Engineer: What surface does this binder cover? The target is a fatty acid biosynthesis transcriptional regulator from Eubacteriales, and the binder is a 70-residue minibinder.

Target: MVRTEKKRSRQERLVREIGKNPFLKDDELAKRLKVSVATVRLDRTELGIGEYRERVRDVAKTKANGVNDCGEVLDFNMYHDGISVLNTLDAAVFDGGTVIKGQAMYGYAENLAMSVINARSALVRVANIKYLKEVHRGDRLVAKYEVMRIKNNEYVVWVRIKKDMTEMFRAKFNLSVMDERDS

Starting binder: MIERLEKRAKRYFKRGASADELIGLLAAALFLYWDTKDEKYLKLAKKLGKEVLEEIYKAKEREEKEKKKQ

Computed backbone of the complex, before any changes:
Amino acid sequence: MVRTEKKRSRQERLVREIGKNPFLKDDELAKRLKVSVATVRLDRTELGIGEYRERVRDVAKTKANGVNDCGEVLDFNMYHDGISVLNTLDAAVFDGGTVIKGQAMYGYAENLAMSVINARSALVRVANIKYLKEVHRGDRLVAKYEVMRIKNNEYVVWVRIKKDMTEMFRAKFNLSVMDERDS
Amino acid sequence: MIERLEKRAKRYFKRGASADELIGLLAAALFLYWDTKDEKYLKLAKKLGKEVLEEIYKAKEREEKEKKKQ
């Protein structure tokens, strides 16, 4: 029981350090966490986190594929959290008006969740969505997205979207990340 | 988080930023203050809010000068 809590605490610190700087190599992580390189590698593997070169490639793909296309990323801590201003000027709206379709709001949230867990492939196991208030094209939206739990290849990500200080939309995702090394 | 948002604000102040950019960063700082109650976010929001107001006053001054030329 004590070992399990120490291992969980260490793995939480590992995720936090990688989120702060996804380009840390295993030896740098080992120094920061005061553990062996072998321990870092085992923890990364158990958590489904790629090694340095894979993470570098995945960061480049994330920039190419998406969060920037949804708007401006203000801060981003891979595997941990991020905050963005969403671009709603091109959002799909209902005919004859400016109200943004729910599928567009879901699309913003799913894209943010996939980006913060660095997922090339992930199955959405659960999406719990609350469409709290109607959003209009041109509204200034801020989205905060947080990885709430990592267990093996399973991630819980929460996305909250506000207009000013009013919550407009909330999503809670359970995602299963598919391993790139899967043959 | 706070450190990177502070760096972004410094870049905005140095290069000049649109009111829209300042307001977006301000909204994010307030979101995070409400979540964390970390006063560093409120301090950042106050600094950004001051900058937004300065941009508004500059725009009003330009509009008033243009009306007087007519």
């Amino acid at each position: 029981m004590v070992r399990t809590e120490k291992k969980r605490s260490r793995q939480e610190r590992l995720v936090r350090e990688i989120g702060k700087n996804p380009f840390l190599k295993d030896d740098e992580l080992a120094k920061r966490l005061k553990v062996s390189v072998a321990t870092v590698r085992l923890d990364r593997t158990e958590l489904g986190i790629g090694e340095y070169r894979e993470r570098v490639r995945d960061v480049a793909k994330t920039k190419a594929n998406g969060v920037n296309d949804c708007g401006e990323v203000l801060d981003f801590n891979m595997y941990h959290d991020g905050i963005s201003v969403l671009n709603t000027l091109d959002a799909a709206v209902f005919d004859g008006g400016t109200v943004i379709k729910g599928q567009a709001m879901y699309g913003y949230a799913e894209n943010l969740a996939m980006s913060v867990i660095n997922a090339r492939s992930a199955l959405v196991r659960v999406a719990n969505i609350k469409y709290l208030k109607e959003v209009h094209r041109g509204d200034r939206l801020v989205a905060k997205y947080e990885v709430m739990r990592i267990k093996n290849n399973e991630y819980v990500v929460w996305v909250r979207i506000k207009k000013d200080m009013t919550e407009m939309f909330r999503a809670k995702f359970n995602l299963s990340v598919m391993d790139e090394r899967d043959s | 988080m706070i450190e990177r948002l502070e760096k972004r604000a410094k870049r905005y102040f140095k290069r000049g930023a649109s009111a829209d950019e300042l307001i977006g960063l301000l909204a994010a700082a307030l979101f995070l203050y409400w979540d964390t109650k970390d006063e560093k976010y409120l301090k950042l929001a106050k600094k950004l809010g001051k900058e937004v107001l300065e941009e508004i006053y500059k725009a009003k001054e330009r509009e008033e000068k243009e009306k007087k030329k007519q």

Analyst: It covers a face of beta strands, where the target's hydrophobic Leu74, Ile83 and Val142 lie among the charged Glu72, Asp75, Lys144, Arg160 and Lys162. Target loops add Arg140 and Met165. The binder meets this surface mainly with its first two helices. Every structure and binding outcome here is computed, and none is measured.

Engineer: Compare each design with the incumbent, the best so far. Is p.Asp20Thr + p.Phe31Met good or bad for binding?

Analyst: Very bad, by prediction. In the starting helix 2, Asp20 forms a salt bridge with target Arg140, while Phe31 rests against target Val142, Lys144, Arg160 and Lys162. The mutant has no reliable bound arrangement. Losing the charge, the ring or both could be responsible.

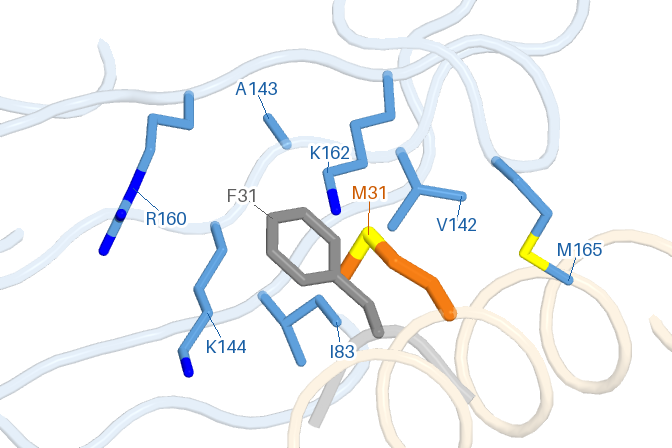
Binder p.Phe31Met, old side chain gray and new orange, with target residues including Val142, Lys144, Arg160 and Lys162 in blue. Each close-up shows one of several predicted models, with close polar atoms joined by dashes; only those that persist from model to model count as bonds in the text.

Engineer: Could p.Arg8Leu + p.Lys50Val give a tighter hold?

Analyst: Yes, a tighter predicted hold, and this becomes the incumbent. In helix 1, Leu8 keeps arginine's packing against target Leu74 but gives up its salt bridge to Glu72 and hydrogen bonds to the Val73 and Leu74 backbone. A nonpolar neighbor may suit Leu74 better. Position 50, in helix 3, has no lasting target contact either way, though its contribution cannot be separated.

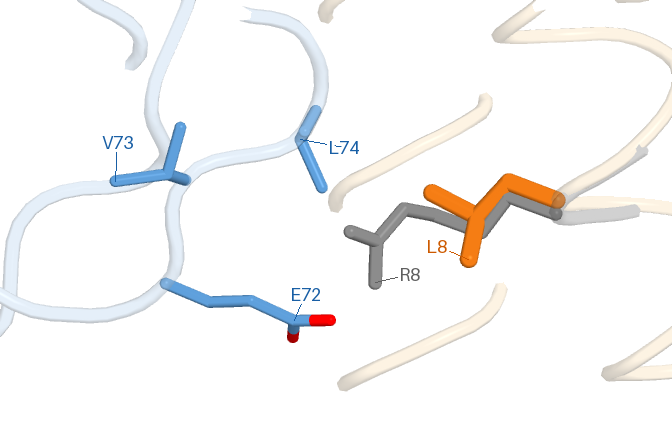
Binder p.Arg8Leu beside target Glu72, Val73 and Leu74.

Engineer: Is p.Ile23Phe + p.Phe31Trp an upgrade?

Analyst: No, it's a large predicted downgrade. In the incumbent's helix 2, Ile23 leans on target Arg140 and Phe31 fills the site around target Val142. Both side chains grow, so crowding is conceivable, but the mutant's placement is too uncertain to tell.

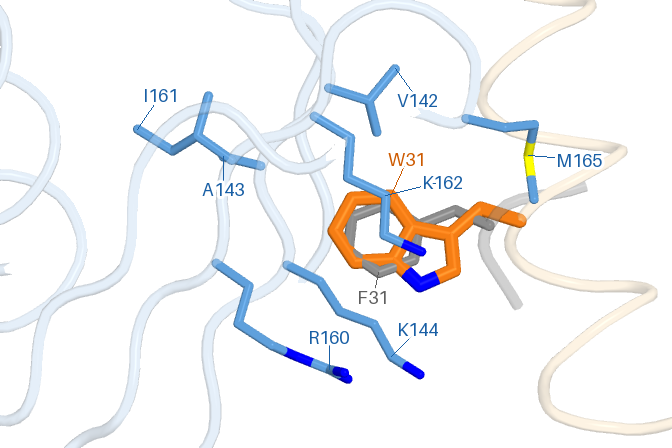
Binder p.Phe31Trp among target Val142, Lys144, Arg160 and Lys162.

Engineer: Good or bad for binding: p.Trp34Gln + p.Tyr57Lys?

Analyst: Good, as modelled, and both carry forward. Trp34, in helix 2, simply packs against target Met165. Glutamine preserves that contact and adds hydrogen bonds to target Lys162 and the Met165 backbone, plausibly because its amide can both donate and accept. Position 57, in helix 3, makes no steady contact before or after, but neither mutation is tested alone.

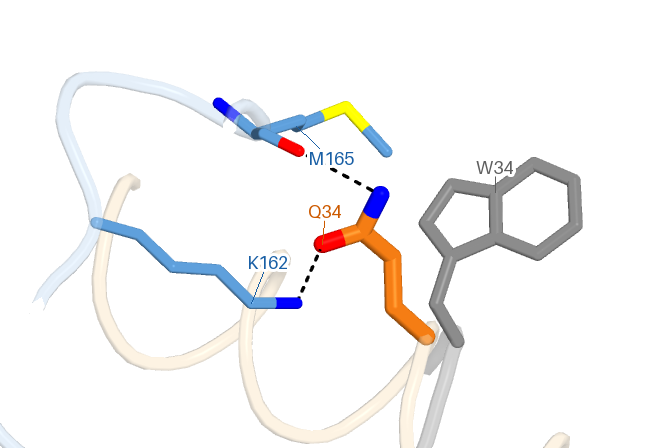
Binder p.Trp34Gln with target Lys162 and Met165.

Engineer: Could p.Phe31Trp + p.Gln34Glu tighten the hold?

Analyst: No, the computed hold is much looser. Trp31 keeps phenylalanine's partners and also reaches target Ala143. Glu34 still touches target Met165 but loses glutamine's hydrogen bonds, and binder Met1 slips off target Gly82. Glutamate's charged side chain cannot donate a hydrogen bond, which may matter, as may the larger ring.

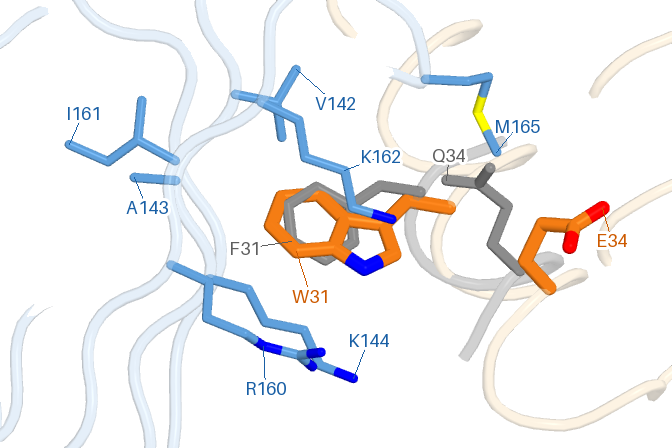
Binder p.Phe31Trp + p.Gln34Glu near target Val142, Ala143, Lys162 and Met165.

Engineer: Does p.Ala27Tyr + p.Asp35Tyr improve on the incumbent?

Analyst: No, predicted binding falls steeply. In helix 2, Ala27 only grazes target Val142, while Asp35 pairs with the positive charges of target Lys144 and Arg160. No dependable complex emerges with the tyrosines. One may lack room, and the other removes a well-matched negative charge.

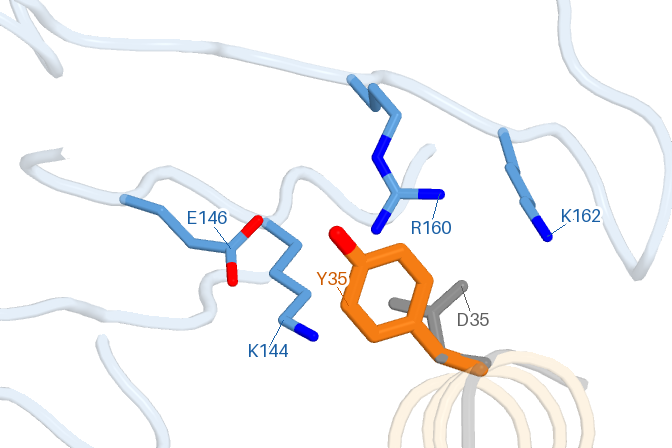
Binder p.Asp35Tyr, overlaid on the earlier design's pose, near target Lys144, Glu146, Arg160 and Lys162.

Engineer: Is p.Leu8Asp + p.Gly24Phe good or bad?

Analyst: Very bad for expected binding. The incumbent's Leu8 covers target Leu74, and Gly24, in helix 2, skims target Leu74, Val85, Arg140 and Val142. The mutant cannot be placed with confidence. My inference is that a charge beside Leu74, or a ring where glycine lets the helix approach, is unwelcome.

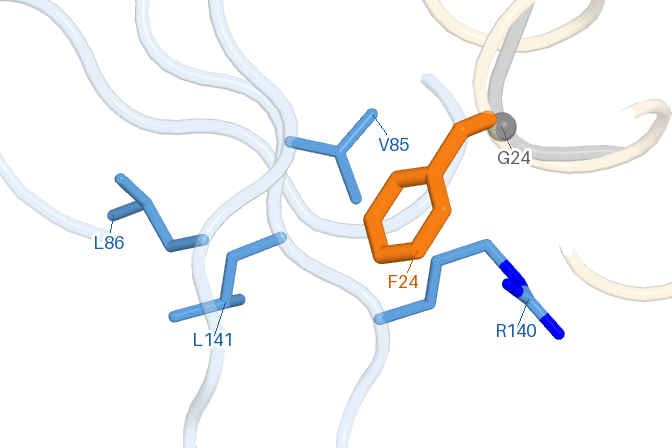
Binder p.Gly24Phe, superimposed on the earlier design's pose, with target Val85, Leu86, Arg140 and Leu141.

Engineer: Could p.Leu8Phe + p.Gly24Met grip more tightly?

Analyst: No, the modelled grip is far looser. Phe8 still meets target Leu74, and Met24 now presses against target Val85, Asn87 and Arg140. However, binder Ala28 loses target Ile83, and binder Met1 loses Gly82. Bulk at position 24 may prop the helix away from its other partners.

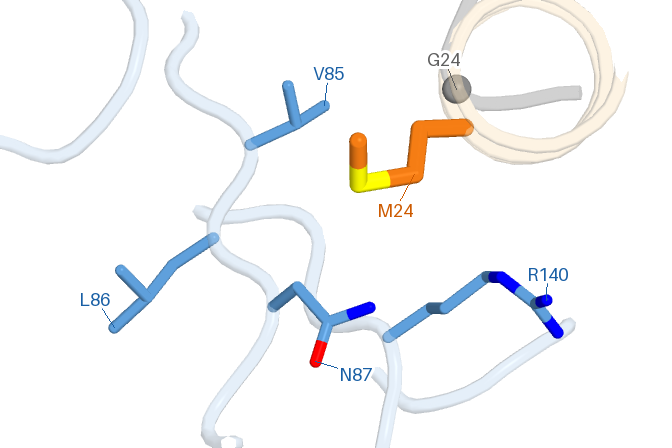
Binder p.Gly24Met beside target Val85, Leu86, Asn87 and Arg140.

Engineer: Is p.Leu5Arg + p.Leu32Val an upgrade?

Analyst: No, it's a severe downgrade in the predictions. Leu5, in helix 1, contacts target Leu74, and Leu32, in helix 2, contacts target Ile83 and Lys144. Charging one and shortening the other could undermine that packing, although there is no trustworthy mutant pose to confirm it.

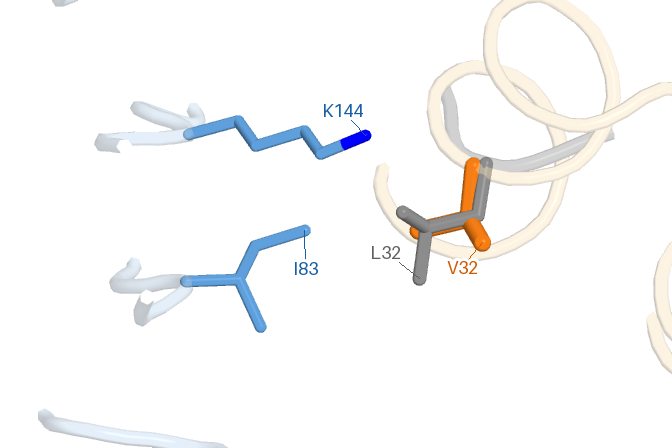
Binder p.Leu32Val, placed on the earlier design's pose, with target Ile83 and Lys144.

Engineer: Good or bad: p.Arg4Asn + p.Lys40Arg?

Analyst: Good for predicted binding, making this the incumbent. Arg4, in helix 1, forms salt bridges with target Glu28 and Asp75 and hydrogen bonds with Asn77 and the Phe76 backbone, but also lies against the target's positive Lys25. Asn4 just packs against Asp75 and hydrogen bonds to it. Relief of repulsion may outweigh the lost contacts. Position 40, in helix 3, has no persistent contact in either form, yet could contribute.

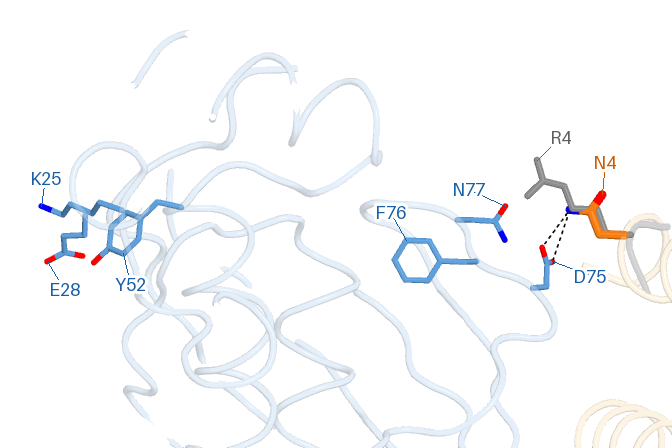
Binder p.Arg4Asn among target Lys25, Glu28, Asp75, Phe76 and Asn77.

Engineer: Could p.Leu5Val + p.Leu32Ile strengthen the hold?

Analyst: No, a much weaker hold is expected. Val5 loses leucine's steady contact with target Leu74. Ile32 retains target Ile83 but loses Lys144, though binder Met1 gains target Asp81. Both replacements are hydrophobic but branch nearer the backbone, suggesting that leucine's reach or its preference for helices matters.

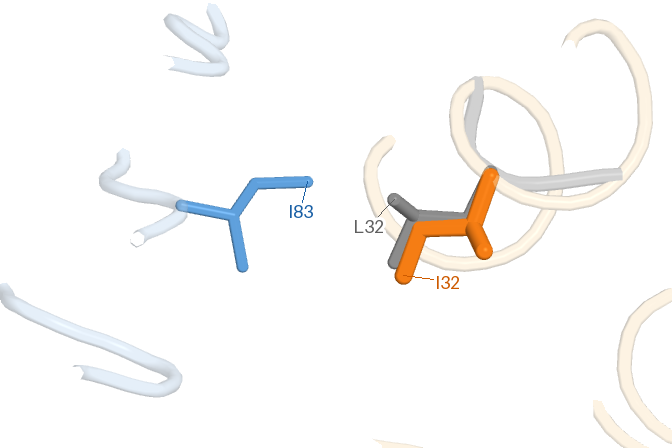
Binder p.Leu32Ile beside target Ile83, with the old binder overlaid on the new pose.

Engineer: On this incumbent, is p.Ile23Phe + p.Phe31Trp an upgrade?

Analyst: No, it's a predicted downgrade, though milder than on the earlier incumbent. Phe23 maintains contact with target Arg140, Trp31 adds target Ala143, and binder Leu25 gains target Leu74. Meanwhile binder Gln34 loses its hydrogen bond to the target's Met165 backbone, and binder Met1 leaves Gly82. The bigger rings may shift how the binder sits.

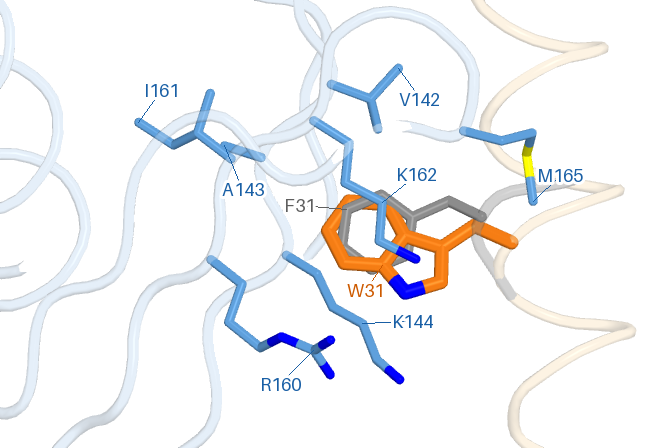
Binder p.Phe31Trp with target Val142, Ala143, Lys144, Arg160 and Lys162.

Engineer: Is p.Met1Arg + p.Ala27Ser good or bad for binding?

Analyst: Bad, as computed. At the binder's tip, Met1 lies against target Asp75, Gly82 and Ile83. Arginine loses Gly82 while gaining salt bridges to Asp75 and Asp81. Ser27, like alanine, merely brushes target Val142, and now Arg140 too. The contacts offer no clear explanation, although salt bridges often repay little of the cost of shedding water.

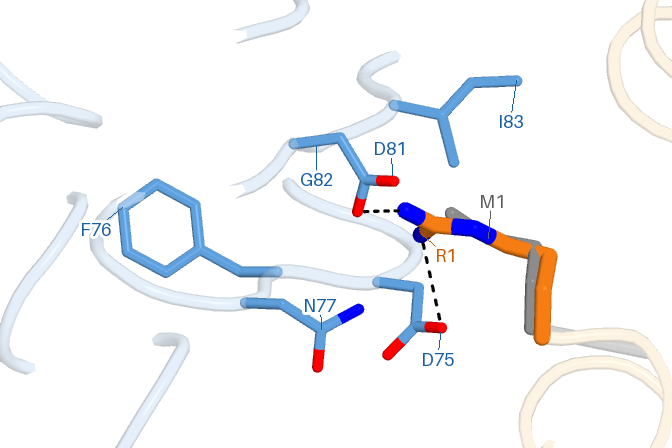
Binder p.Met1Arg near target Asp75, Asp81, Gly82 and Ile83, with the old binder overlaid on the new pose.

Engineer: Could p.Phe31Pro + p.Asp35Trp give a tighter hold?

Analyst: No, a far looser one is predicted. The mutations remove the ring beside target Val142 and the charge pairing with target Lys144 and Arg160, and no convincing bound pose remains. Proline, lacking a backbone hydrogen bond donor, may also distort helix 2.

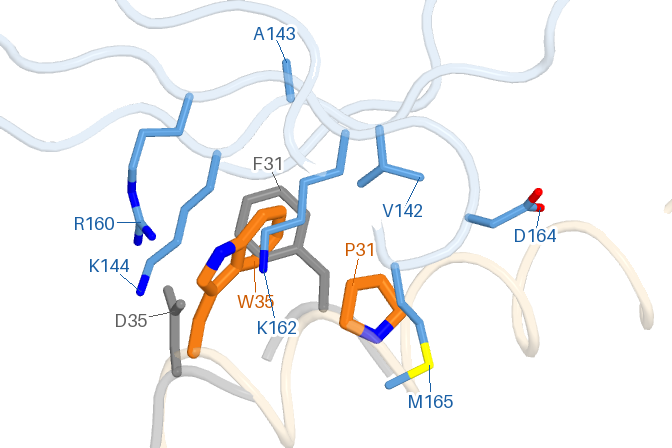
Binder p.Phe31Pro + p.Asp35Trp, laid over the earlier design's pose, near target Val142, Lys144, Arg160 and Lys162.

Engineer: Is p.Ile23Ser + p.Phe31Tyr an upgrade?

Analyst: No, it's a sideways move in modelled binding, so the incumbent stays. Tyr31 preserves phenylalanine's packing and adds a hydrogen bond to the target's Arg160 backbone. Ser23 scarcely reaches target Arg140, which isoleucine rests against. A gain and a loss may cancel, or both may be unimportant.

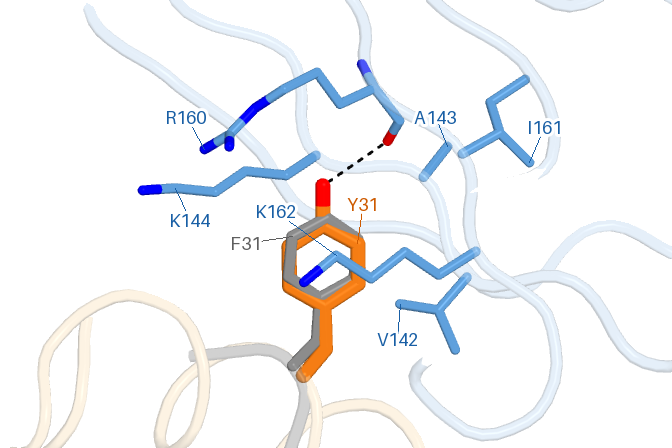
Binder p.Phe31Tyr among target Val142, Lys144, Arg160 and Lys162.

Engineer: Good or bad: p.Tyr12Phe + p.Asp35Asn?

Analyst: Very bad for predicted binding. Tyr12, in helix 1, hydrogen bonds to target Glu72, and phenylalanine lacks the hydroxyl. Asn35 lacks the charge for salt bridges to target Lys144 and Arg160. The mutant's placement is unreliable, but since the shapes hardly change, at least one of those polar interactions probably matters.

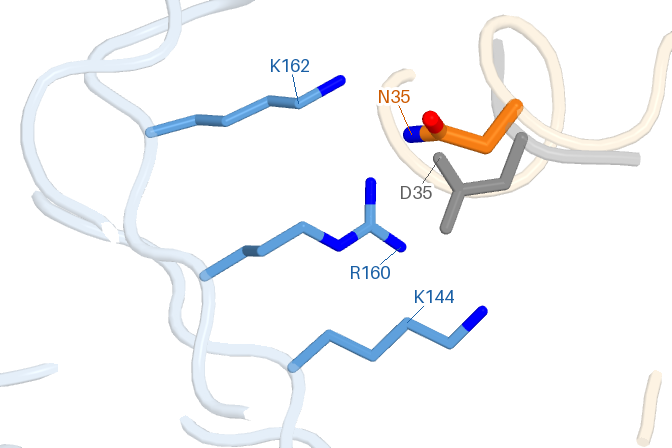
Binder p.Asp35Asn, overlaid on the earlier design's pose, with target Lys144, Arg160 and Lys162.

Engineer: Could p.Leu30Ile + p.Leu32Phe tighten the grip?

Analyst: No, the expected grip is much looser. In helix 2, Leu30 rests on target Met165, which isoleucine only grazes. Phe32 keeps target Ile83 and Lys144, and binder Phe31 also reaches Ile83. These modest contact changes do not explain so large a drop.

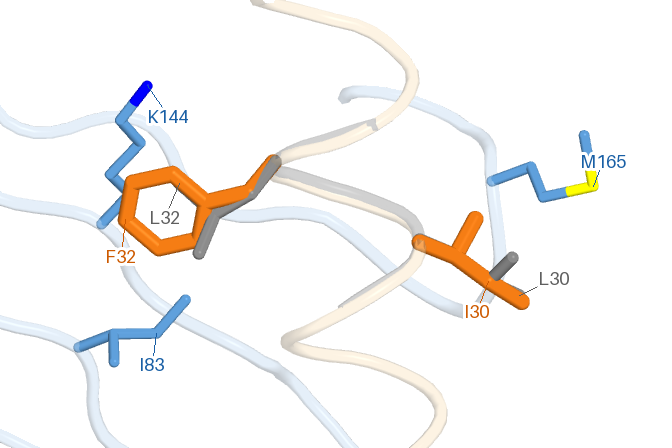
Binder p.Leu30Ile + p.Leu32Phe near target Ile83, Lys144 and Met165, with the old binder superimposed on the new pose.

Engineer: Is p.Leu8His + p.Leu25Ser an upgrade over the incumbent?

Analyst: No, it's a computed downgrade. His8 still contacts target Leu74, and position 25, in helix 2, only skims it before and after. Binder Leu5, however, loses its contact with Leu74. More polar neighbors may loosen this hydrophobic cluster.

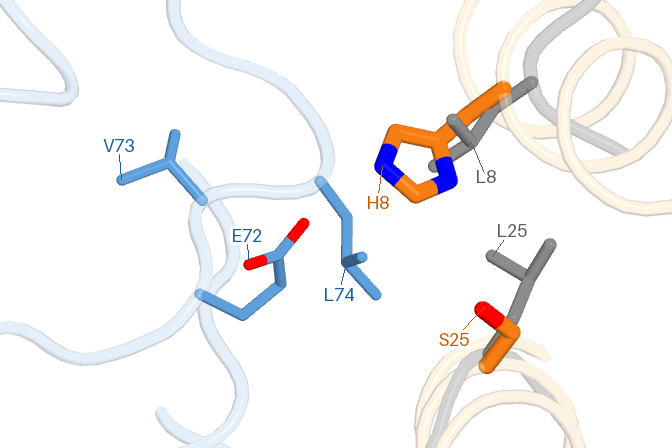
Binder p.Leu8His + p.Leu25Ser beside target Glu72, Val73 and Leu74.

Engineer: Which design comes out best overall?

Analyst: The one carrying p.Arg4Asn + p.Arg8Leu + p.Trp34Gln + p.Lys40Arg + p.Lys50Val + p.Tyr57Lys. It is predicted to bind far better than the start, with a confidently modelled interface.

Its sequence: MIENLEKLAKRYFKRGASADELIGLLAAALFLYQDTKDERYLKLAKKLGVEVLEEIKKAKEREEKEKKKQ

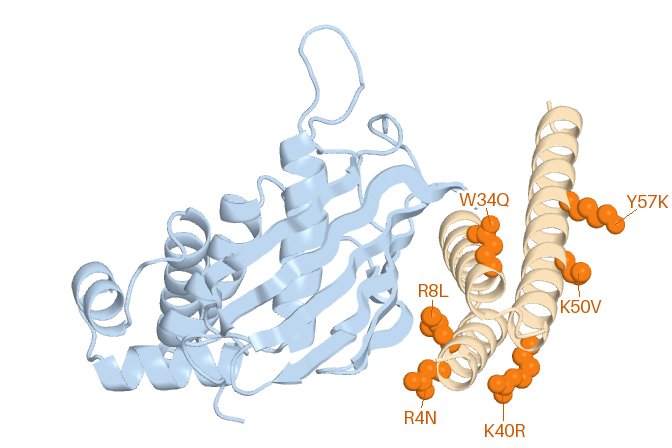
The whole final complex, target pale blue and binder pale orange, with side chains that differ from the start as orange spheres.

Engineer: So what does this target want from a binder?

Analyst: The predictions favor closely fitted hydrophobic side chains: binder Leu5 and Leu8 on target Leu74, binder Met1, Ala28 and Leu32 on target Ile83, and binder Leu30 on target Met165. Position 31 suits phenylalanine, and perhaps tyrosine, against target Val142 and the long side chains of Lys144, Arg160 and Lys162.

Around that packing, they favor matched polar partners. Binder Asp20 pairs with target Arg140, and binder Asp35 with target Lys144 and Arg160. Binder Asn4 and Tyr12 hydrogen bond to target Asp75 and Glu72 respectively, and binder Gln34 to target Lys162 and the Met165 backbone.

They disfavor designs with bulk at binder positions 24 or 27, tryptophan, methionine or proline at 31, polar residues at 5 or 8, replacements for Leu32, or loss of either aspartate. Because the mutations come in pairs, each individual preference remains an inference, but fit appears to matter more than simply adding contacts.